The target is the flagellar assembly factor FliW from Bacillota: MKINTKYLGEVEIEKEKIINFKKGLLGFETLKEYVILNIPNNEAFQCLQSIKDPKVVFIITNPFLFFKDYDIKIDDEELKKIKITNNKELLLYSIVTIPKDIKKMTANLLAPIVINIDKRIAKQIVLENTNYKTKHFIYNETKEVNKNVSTK

The starting design is a 91-residue minibinder: MDELYIGENEERYEEMLINSLIYLFAFILMLLAEEYRETGDEEVRKQIEKVVEDLNEFEGVDVEIEGDEVTMYYKGKKVMRESLRYRGKRR

Predicted structure:
Amino acid sequence: MKINTKYLGEVEIEKEKIINFKKGLLGFETLKEYVILNIPNNEAFQCLQSIKDPKVVFIITNPFLFFKDYDIKIDDEELKKIKITNNKELLLYSIVTIPKDIKKMTANLLAPIVINIDKRIAKQIVLENTNYKTKHFIYNETKEVNKNVSTK
Amino acid sequence: MDELYIGENEERYEEMLINSLIYLFAFILMLLAEEYRETGDEEVRKQIEKVVEDLNEFEGVDVEIEGDEVTMYYKGKKVMRESLRYRGKRR
Repeated sequence: MKINTKYLGEVEIEKEKIINFKKGLLGFETLKEYVILNIPNNEAFQCLQSIKDPKVVFIITNPFLFFKDYDIKIDDEELKKIKITNNKELLLYSIVTIPKDIKKMTANLLAPIVINIDKRIAKQIVLENTNYKTKHFIYNETKEVNKNVSTK
Repeated sequence: MDELYIGENEERYEEMLINSLIYLFAFILMLLAEEYRETGDEEVRKQIEKVVEDLNEFEGVDVEIEGDEVTMYYKGKKVMRESLRYRGKRR
């Protein structure tokens, strides 16, 4: 099927790839159908595009690529709500925010998106009992400034 | 095992992340250009200029605004070219 997107124009998608967010996303609760679209030449970031509203798109990433110590526990009741019965069904993303100063881009590690890849249902889950926040810096200026790590 | 391969794997992983960031920023410029073409919002134009300035600080990146176009090169290859021409509504 073909969908309209504000930024990518008309895009052809498979209906079977539509992901249902039963309660939508925080701040966008009425938009419940999304598709993941690739960003050209990009292995770390993708788009989460609303089917119904061409203007609504989120940048998403696999948070474990940038936050190696990211350690979360999702309540079994939350997993049950999206019918996850084993870890093979689970796909996890963080929403990325890119402000005017692009080096201050952040990932929301407090409220990840959890997807049942087989059933294609998803939920944004706010983690409990954690020190993770909605804004964790992705860009590491240490690598940019310190191309020489010999101080260690 | 070969220590040469270990060093290359770590460097490849870091290069993948850096490339992903650069190509994400190219994508962000594309999004901003479309927003400006749609709205003519001068605050969006200023944001484009700020992003271009920030991007030119990255190694291997060359971004230019010439007239009504923004063009981005990364490691000598053109990775993005977008019109900055406001599509205005007739009155």

The binder's first helix lies across a largely loop-built site, with L21, L24, F25 and F27 against hydrophobic target residues including F45, I59, I98 and M105. One end reaches the target's L65 and F66, the other its K6 and Y7. The second helix and following loop meet the target's K100 to K103 and Y139. All structures and outcomes here come from a model and, however plausible, remain unverified by experiment.

The first variant, M to R at position 16 with S to N at position 20, is predicted to be harmless. R16 only grazes target E43, but N20 preserves serine's hydrogen bonds to the backbone of target E43 and A44, which may explain the tolerance. The starting design remains the current lead.

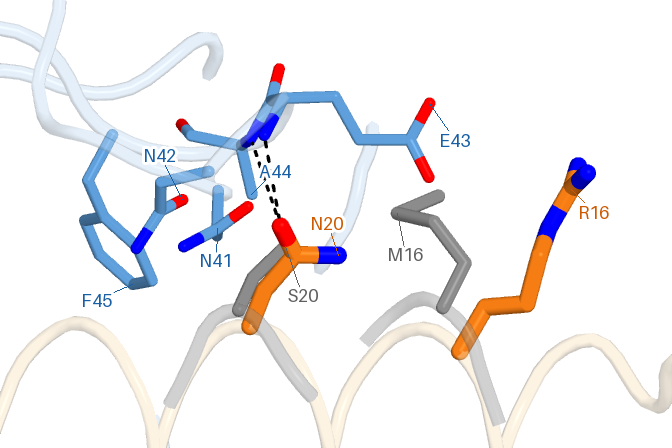
Positions 20 (S to N) and 16 (M to R) near target N42, E43 and A44, with old side chains gray, new ones orange and target residues blue. The close-ups each come from a single predicted structure, whose polar contacts are dashed; the discussion ignores those that don't recur across predictions.

Combining F to M at position 25 with F to D at position 27 is predicted to destabilize the complex. M25 keeps target I102 and trades M105 for Y139. D27 all but abandons the target's L8, I39, C47 and I59, a greasy patch that probably suits a carboxylate poorly.

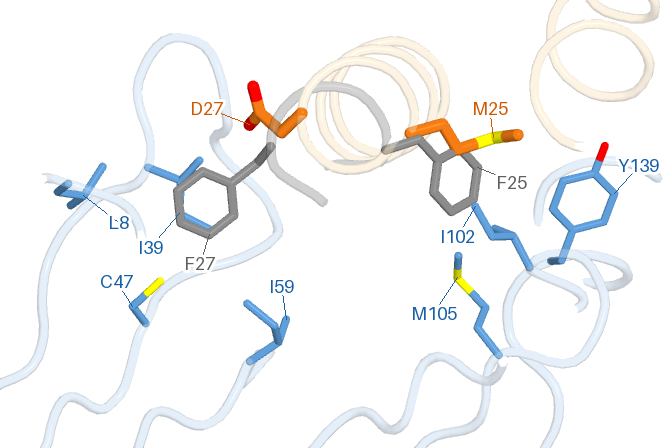
Positions 27 (F to D) and 25 (F to M), with target I39, I59 and I102.

E to Q at position 14 plus F to L at position 27 is predicted to make little difference. Neither residue at 14 steadily contacts the target. L27 keeps target I39 and gains Y7, so a fairly large aliphatic group apparently can replace the ring.

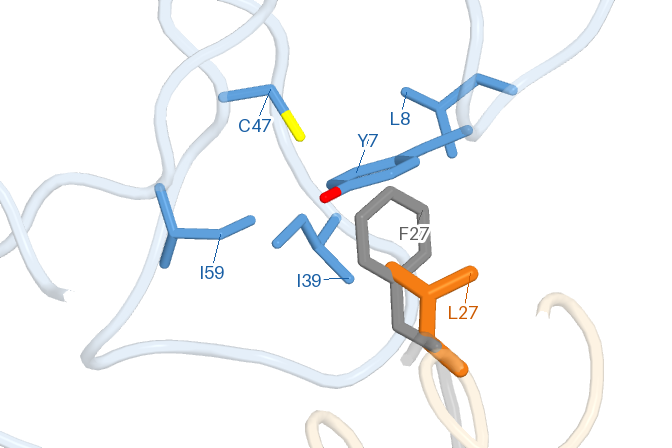
Position 27 (F to L), with target Y7, I39 and I59.

A variant with L to A at position 24, L to I at position 31 and F to Y at position 58 is predicted to be very harmful. The model cannot place it reliably. Alanine would leave a gap where L24 meets target F45, I59 and I98, although the other mutations may contribute.

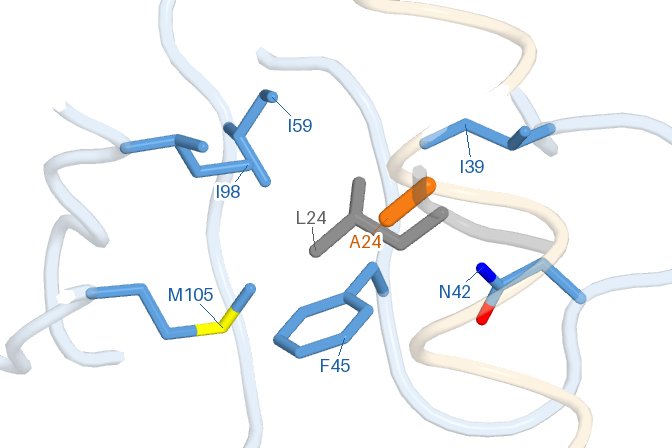
Position 24 (L to A), with target F45, I59 and I98.

Together, Y to L at position 23, L to I at position 24 and F to L at position 58 are predicted to destabilize the complex greatly. I24 retains leucine's partners, while L23 only brushes target N41, and L58 target Y139. Losing the aromatic rings may matter, as may isoleucine's different branching.

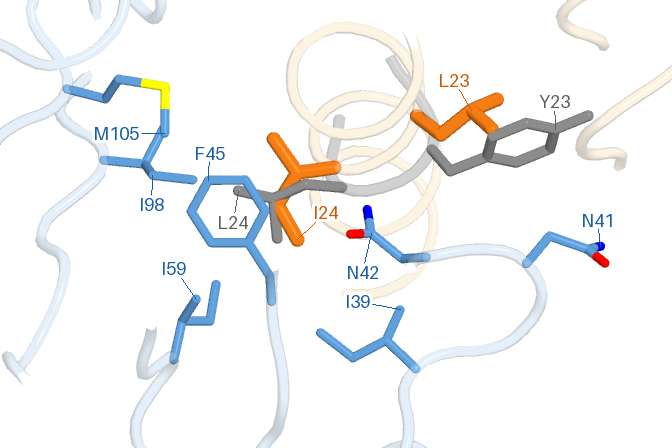
Positions 24 (L to I) and 23 (Y to L), with target N41, F45 and I98.

Y to E at position 13, L to N at position 24 and E to V at position 35 are jointly predicted to be severely harmful. No dependable binding geometry emerges. Plausible costs include a polar amide facing hydrophobic target F45 and removal of the salt bridge from E35 to target K6.

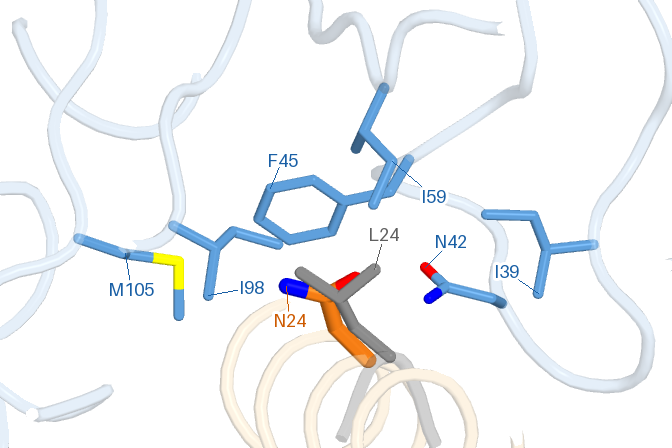
Position 24 (L to N), with target F45, I59 and M105.

Pairing F to V at position 27 with E to H at position 35 is predicted to be harmful. V27 reaches only target Y7, seemingly too short for the patch phenylalanine covers. H35 gives up the salt bridge to target K6.

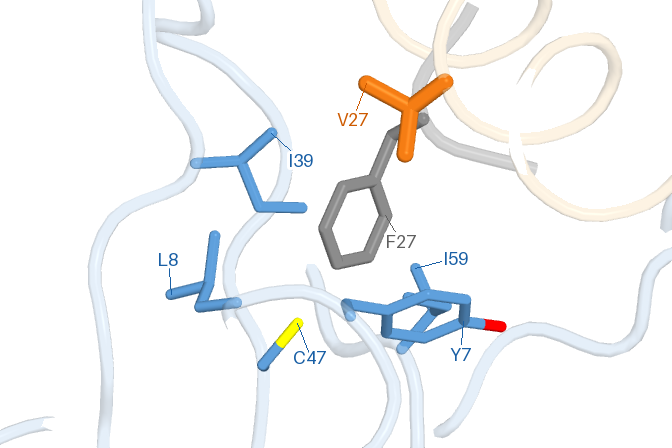
Position 27 (F to V), with target Y7, C47 and I59.

Y to F at position 13 with D to F at position 54 is predicted to stabilize the complex. F13 still touches target L65, without tyrosine's hydrogen bond. D54 sits near the like-charged target D101, whereas F54 lies against target I102, K103 and Y139. Exchanging repulsion for nonpolar contact is a likely benefit, though neither mutation is tested alone. Both enter the current lead.

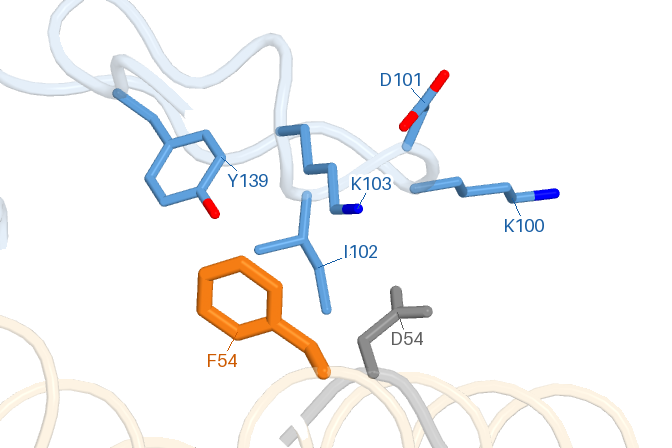
Position 54 (D to F), with target D101, I102, K103 and Y139.

The variant with I to A at position 18, E to D at position 35 and F to H at position 58 is predicted to be helpful. Position 18 stays peripheral. D35 keeps the salt bridge to target K6 and adds a hydrogen bond to Y7. H58 retains contact with target E144, gains V145 and hydrogen-bonds to Y139, which phenylalanine's ring cannot do. These polar contacts may explain the gain, and all three mutations join the current lead.

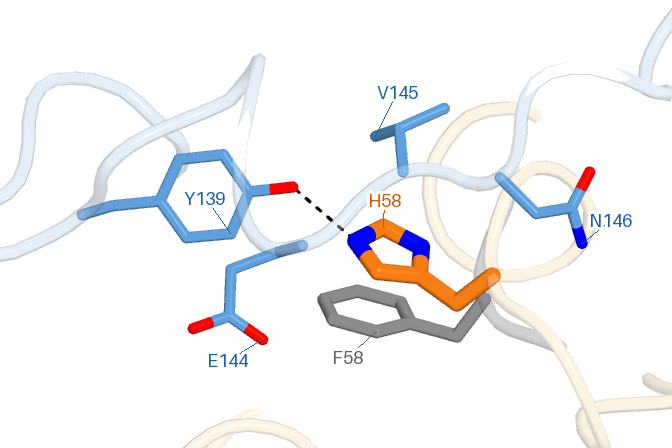
Position 58 (F to H), with target Y139, E144 and V145.

L to Q at position 31 alongside Q to E at position 47 is predicted to be harmless. Q31 still rests against target Y7, and E47 against target K100, without forming a salt bridge. The current lead stands.

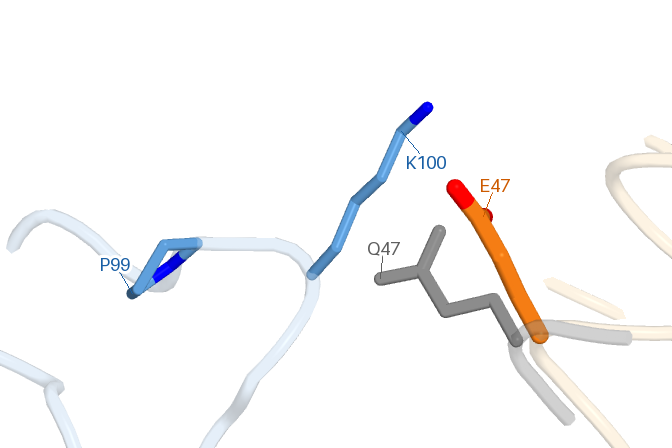
Position 47 (Q to E), with target P99 and K100.

Little change is predicted from A to N at position 18, I to L at position 28 and E to Y at position 59. N18 has no lasting partner, L28 swaps target I98 for I102, and Y59 leaves target N146 to skim K147. The hydrophobic swap may simply be an even trade.

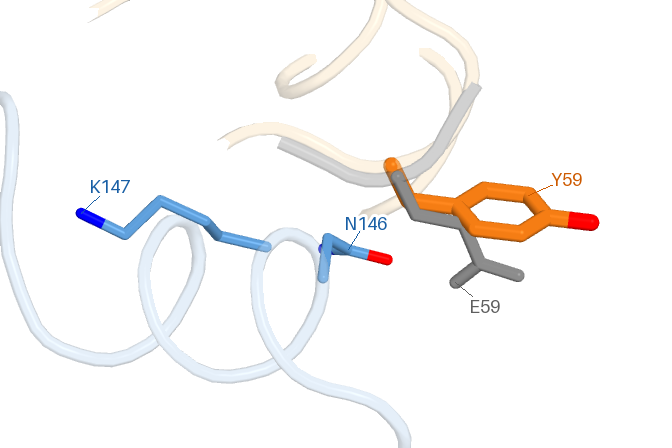
Position 59 (E to Y), with target N146 and K147.

Introducing L to Q at position 21, L to E at position 24 and Q to E at position 47 is predicted to destabilize the complex sharply. The binder's placement becomes uncertain. Since E47 is tolerated earlier, suspicion falls on replacing the leucines that cover target F45 and M105 with groups that prefer water.

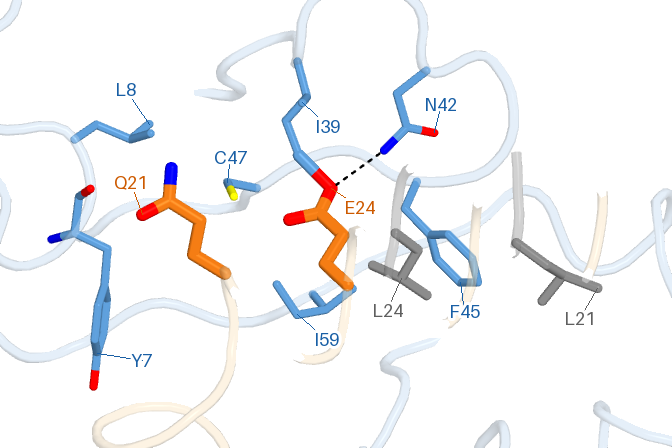
Positions 24 (L to E) and 21 (L to Q), with target F45 and I59.

A to T at position 18 with L to F at position 31 is predicted to be neutral. T18 hydrogen-bonds to target E144, and F31 adds target V57 to Y7, while the binder's L24 loses target M105. Extra contacts need not mean a better design, and the current lead is unchanged.

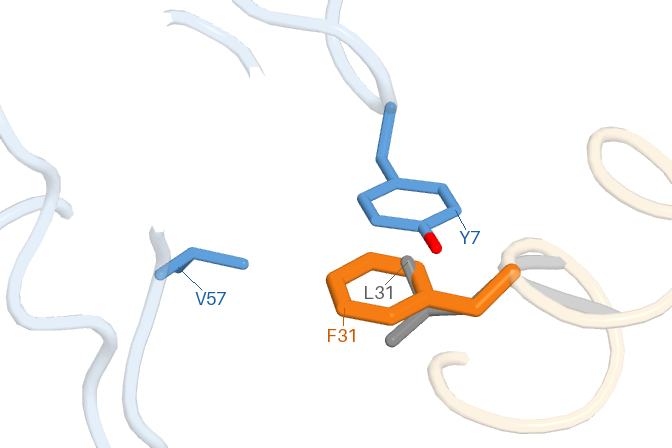
Position 31 (L to F), with target Y7 and V57.

The combination of S to H at position 20, L to H at position 21 and L to V at position 31 is predicted to be highly harmful. The binder shifts: H20 leaves serine's hydrogen-bond network for target L65 and F66, and H21 loses its hold on the target, although V31 keeps target Y7. Histidine may be too bulky at 20 and too polar at 21.

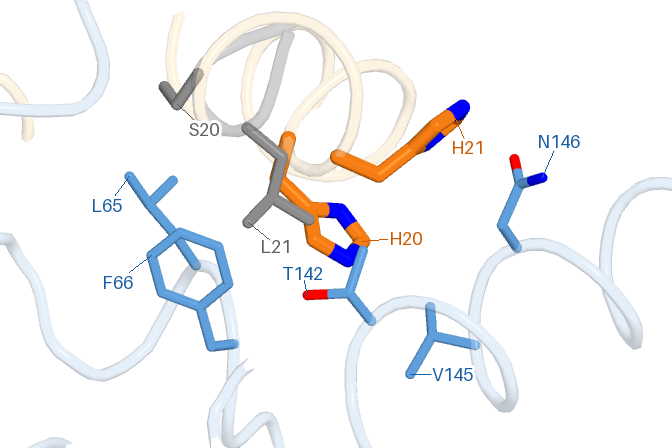
Positions 20 (S to H) and 21 (L to H), with target L65 and F66 and the old binder overlaid on the new pose.

M to V at position 16 with L to K at position 31 is predicted to destabilize the complex substantially. Both keep their target partners, E43 and Y7, so the contacts explain little. Valine's poor fit in helices, or lysine's charge near target K6, could contribute.

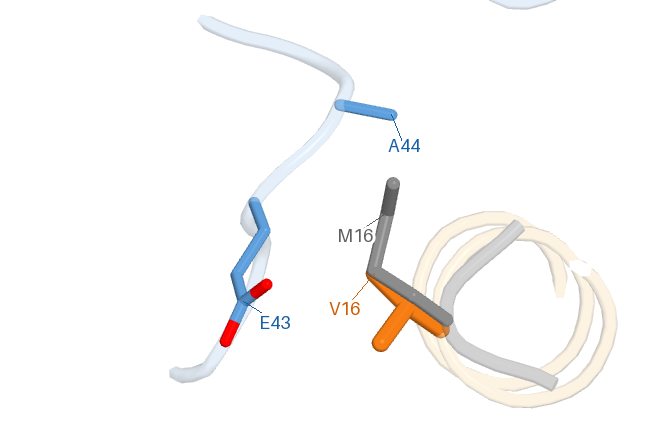
Position 16 (M to V), with target E43 and A44.

Making Y to N at position 23, L to N at position 31 and H to F at position 58 is predicted to be harmful. N23 hydrogen-bonds to the backbone of target N41, and N31 keeps target Y7. However, F58 lacks the hydrogen bond to target Y139, and the binder's L24 loses target I98 and M105, possibly outweighing that gain.

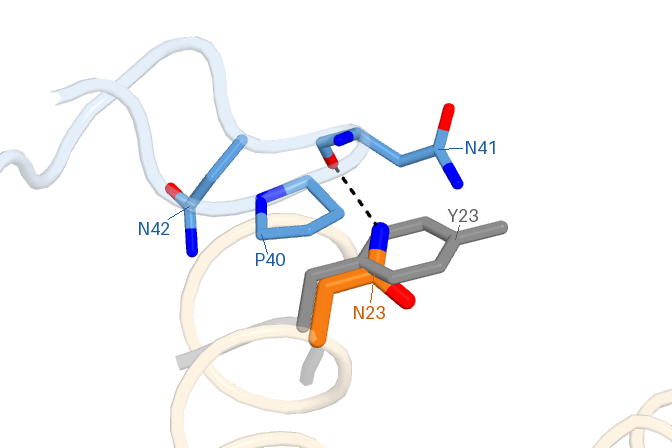
Position 23 (Y to N), with target P40, N41 and N42.

The best design overall carries F13, A18, D35, F54 and H58, and is predicted, with a confidently modelled interface, to form a far more stable complex than the start: MDELYIGENEERFEEMLANSLIYLFAFILMLLAEDYRETGDEEVRKQIEKVVEFLNEHEGVDVEIEGDEVTMYYKGKKVMRESLRYRGKRR

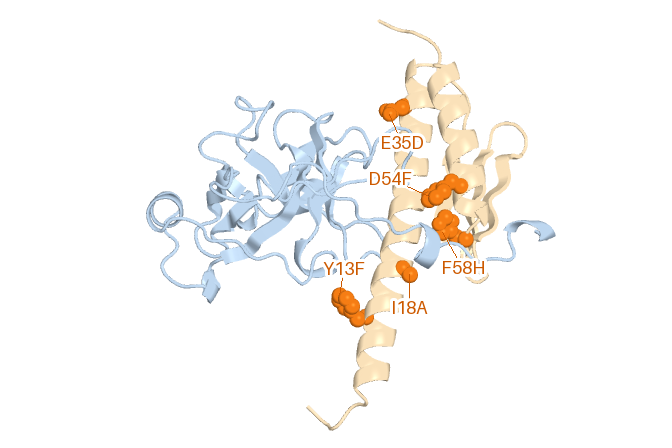
The final complex, with the target pale blue, the binder pale orange and mutated side chains as orange spheres.

The predictions favor a hydrophobic helix face, with leucines at binder positions 21 and 24 over target F45 and M105, and phenylalanine or leucine at 27 beside target I39. Position 20 suits a small polar residue, serine or asparagine, that hydrogen-bonds to the target's N42 to A44 loop. Around this core, they favor an acid at 35 for target K6, an aromatic ring at 54 against target I102 and Y139, and histidine at 58 to hydrogen-bond with that tyrosine. Positions 18, 47 and 59 appear more forgiving.

The predictions argue against polar residues at 21, any tested replacement of L24, short or charged side chains at 27, bulk at 20, losing the ring at 23, and pairing V16 with K31. Because the mutations come in groups, each preference is an inference from their shared outcomes.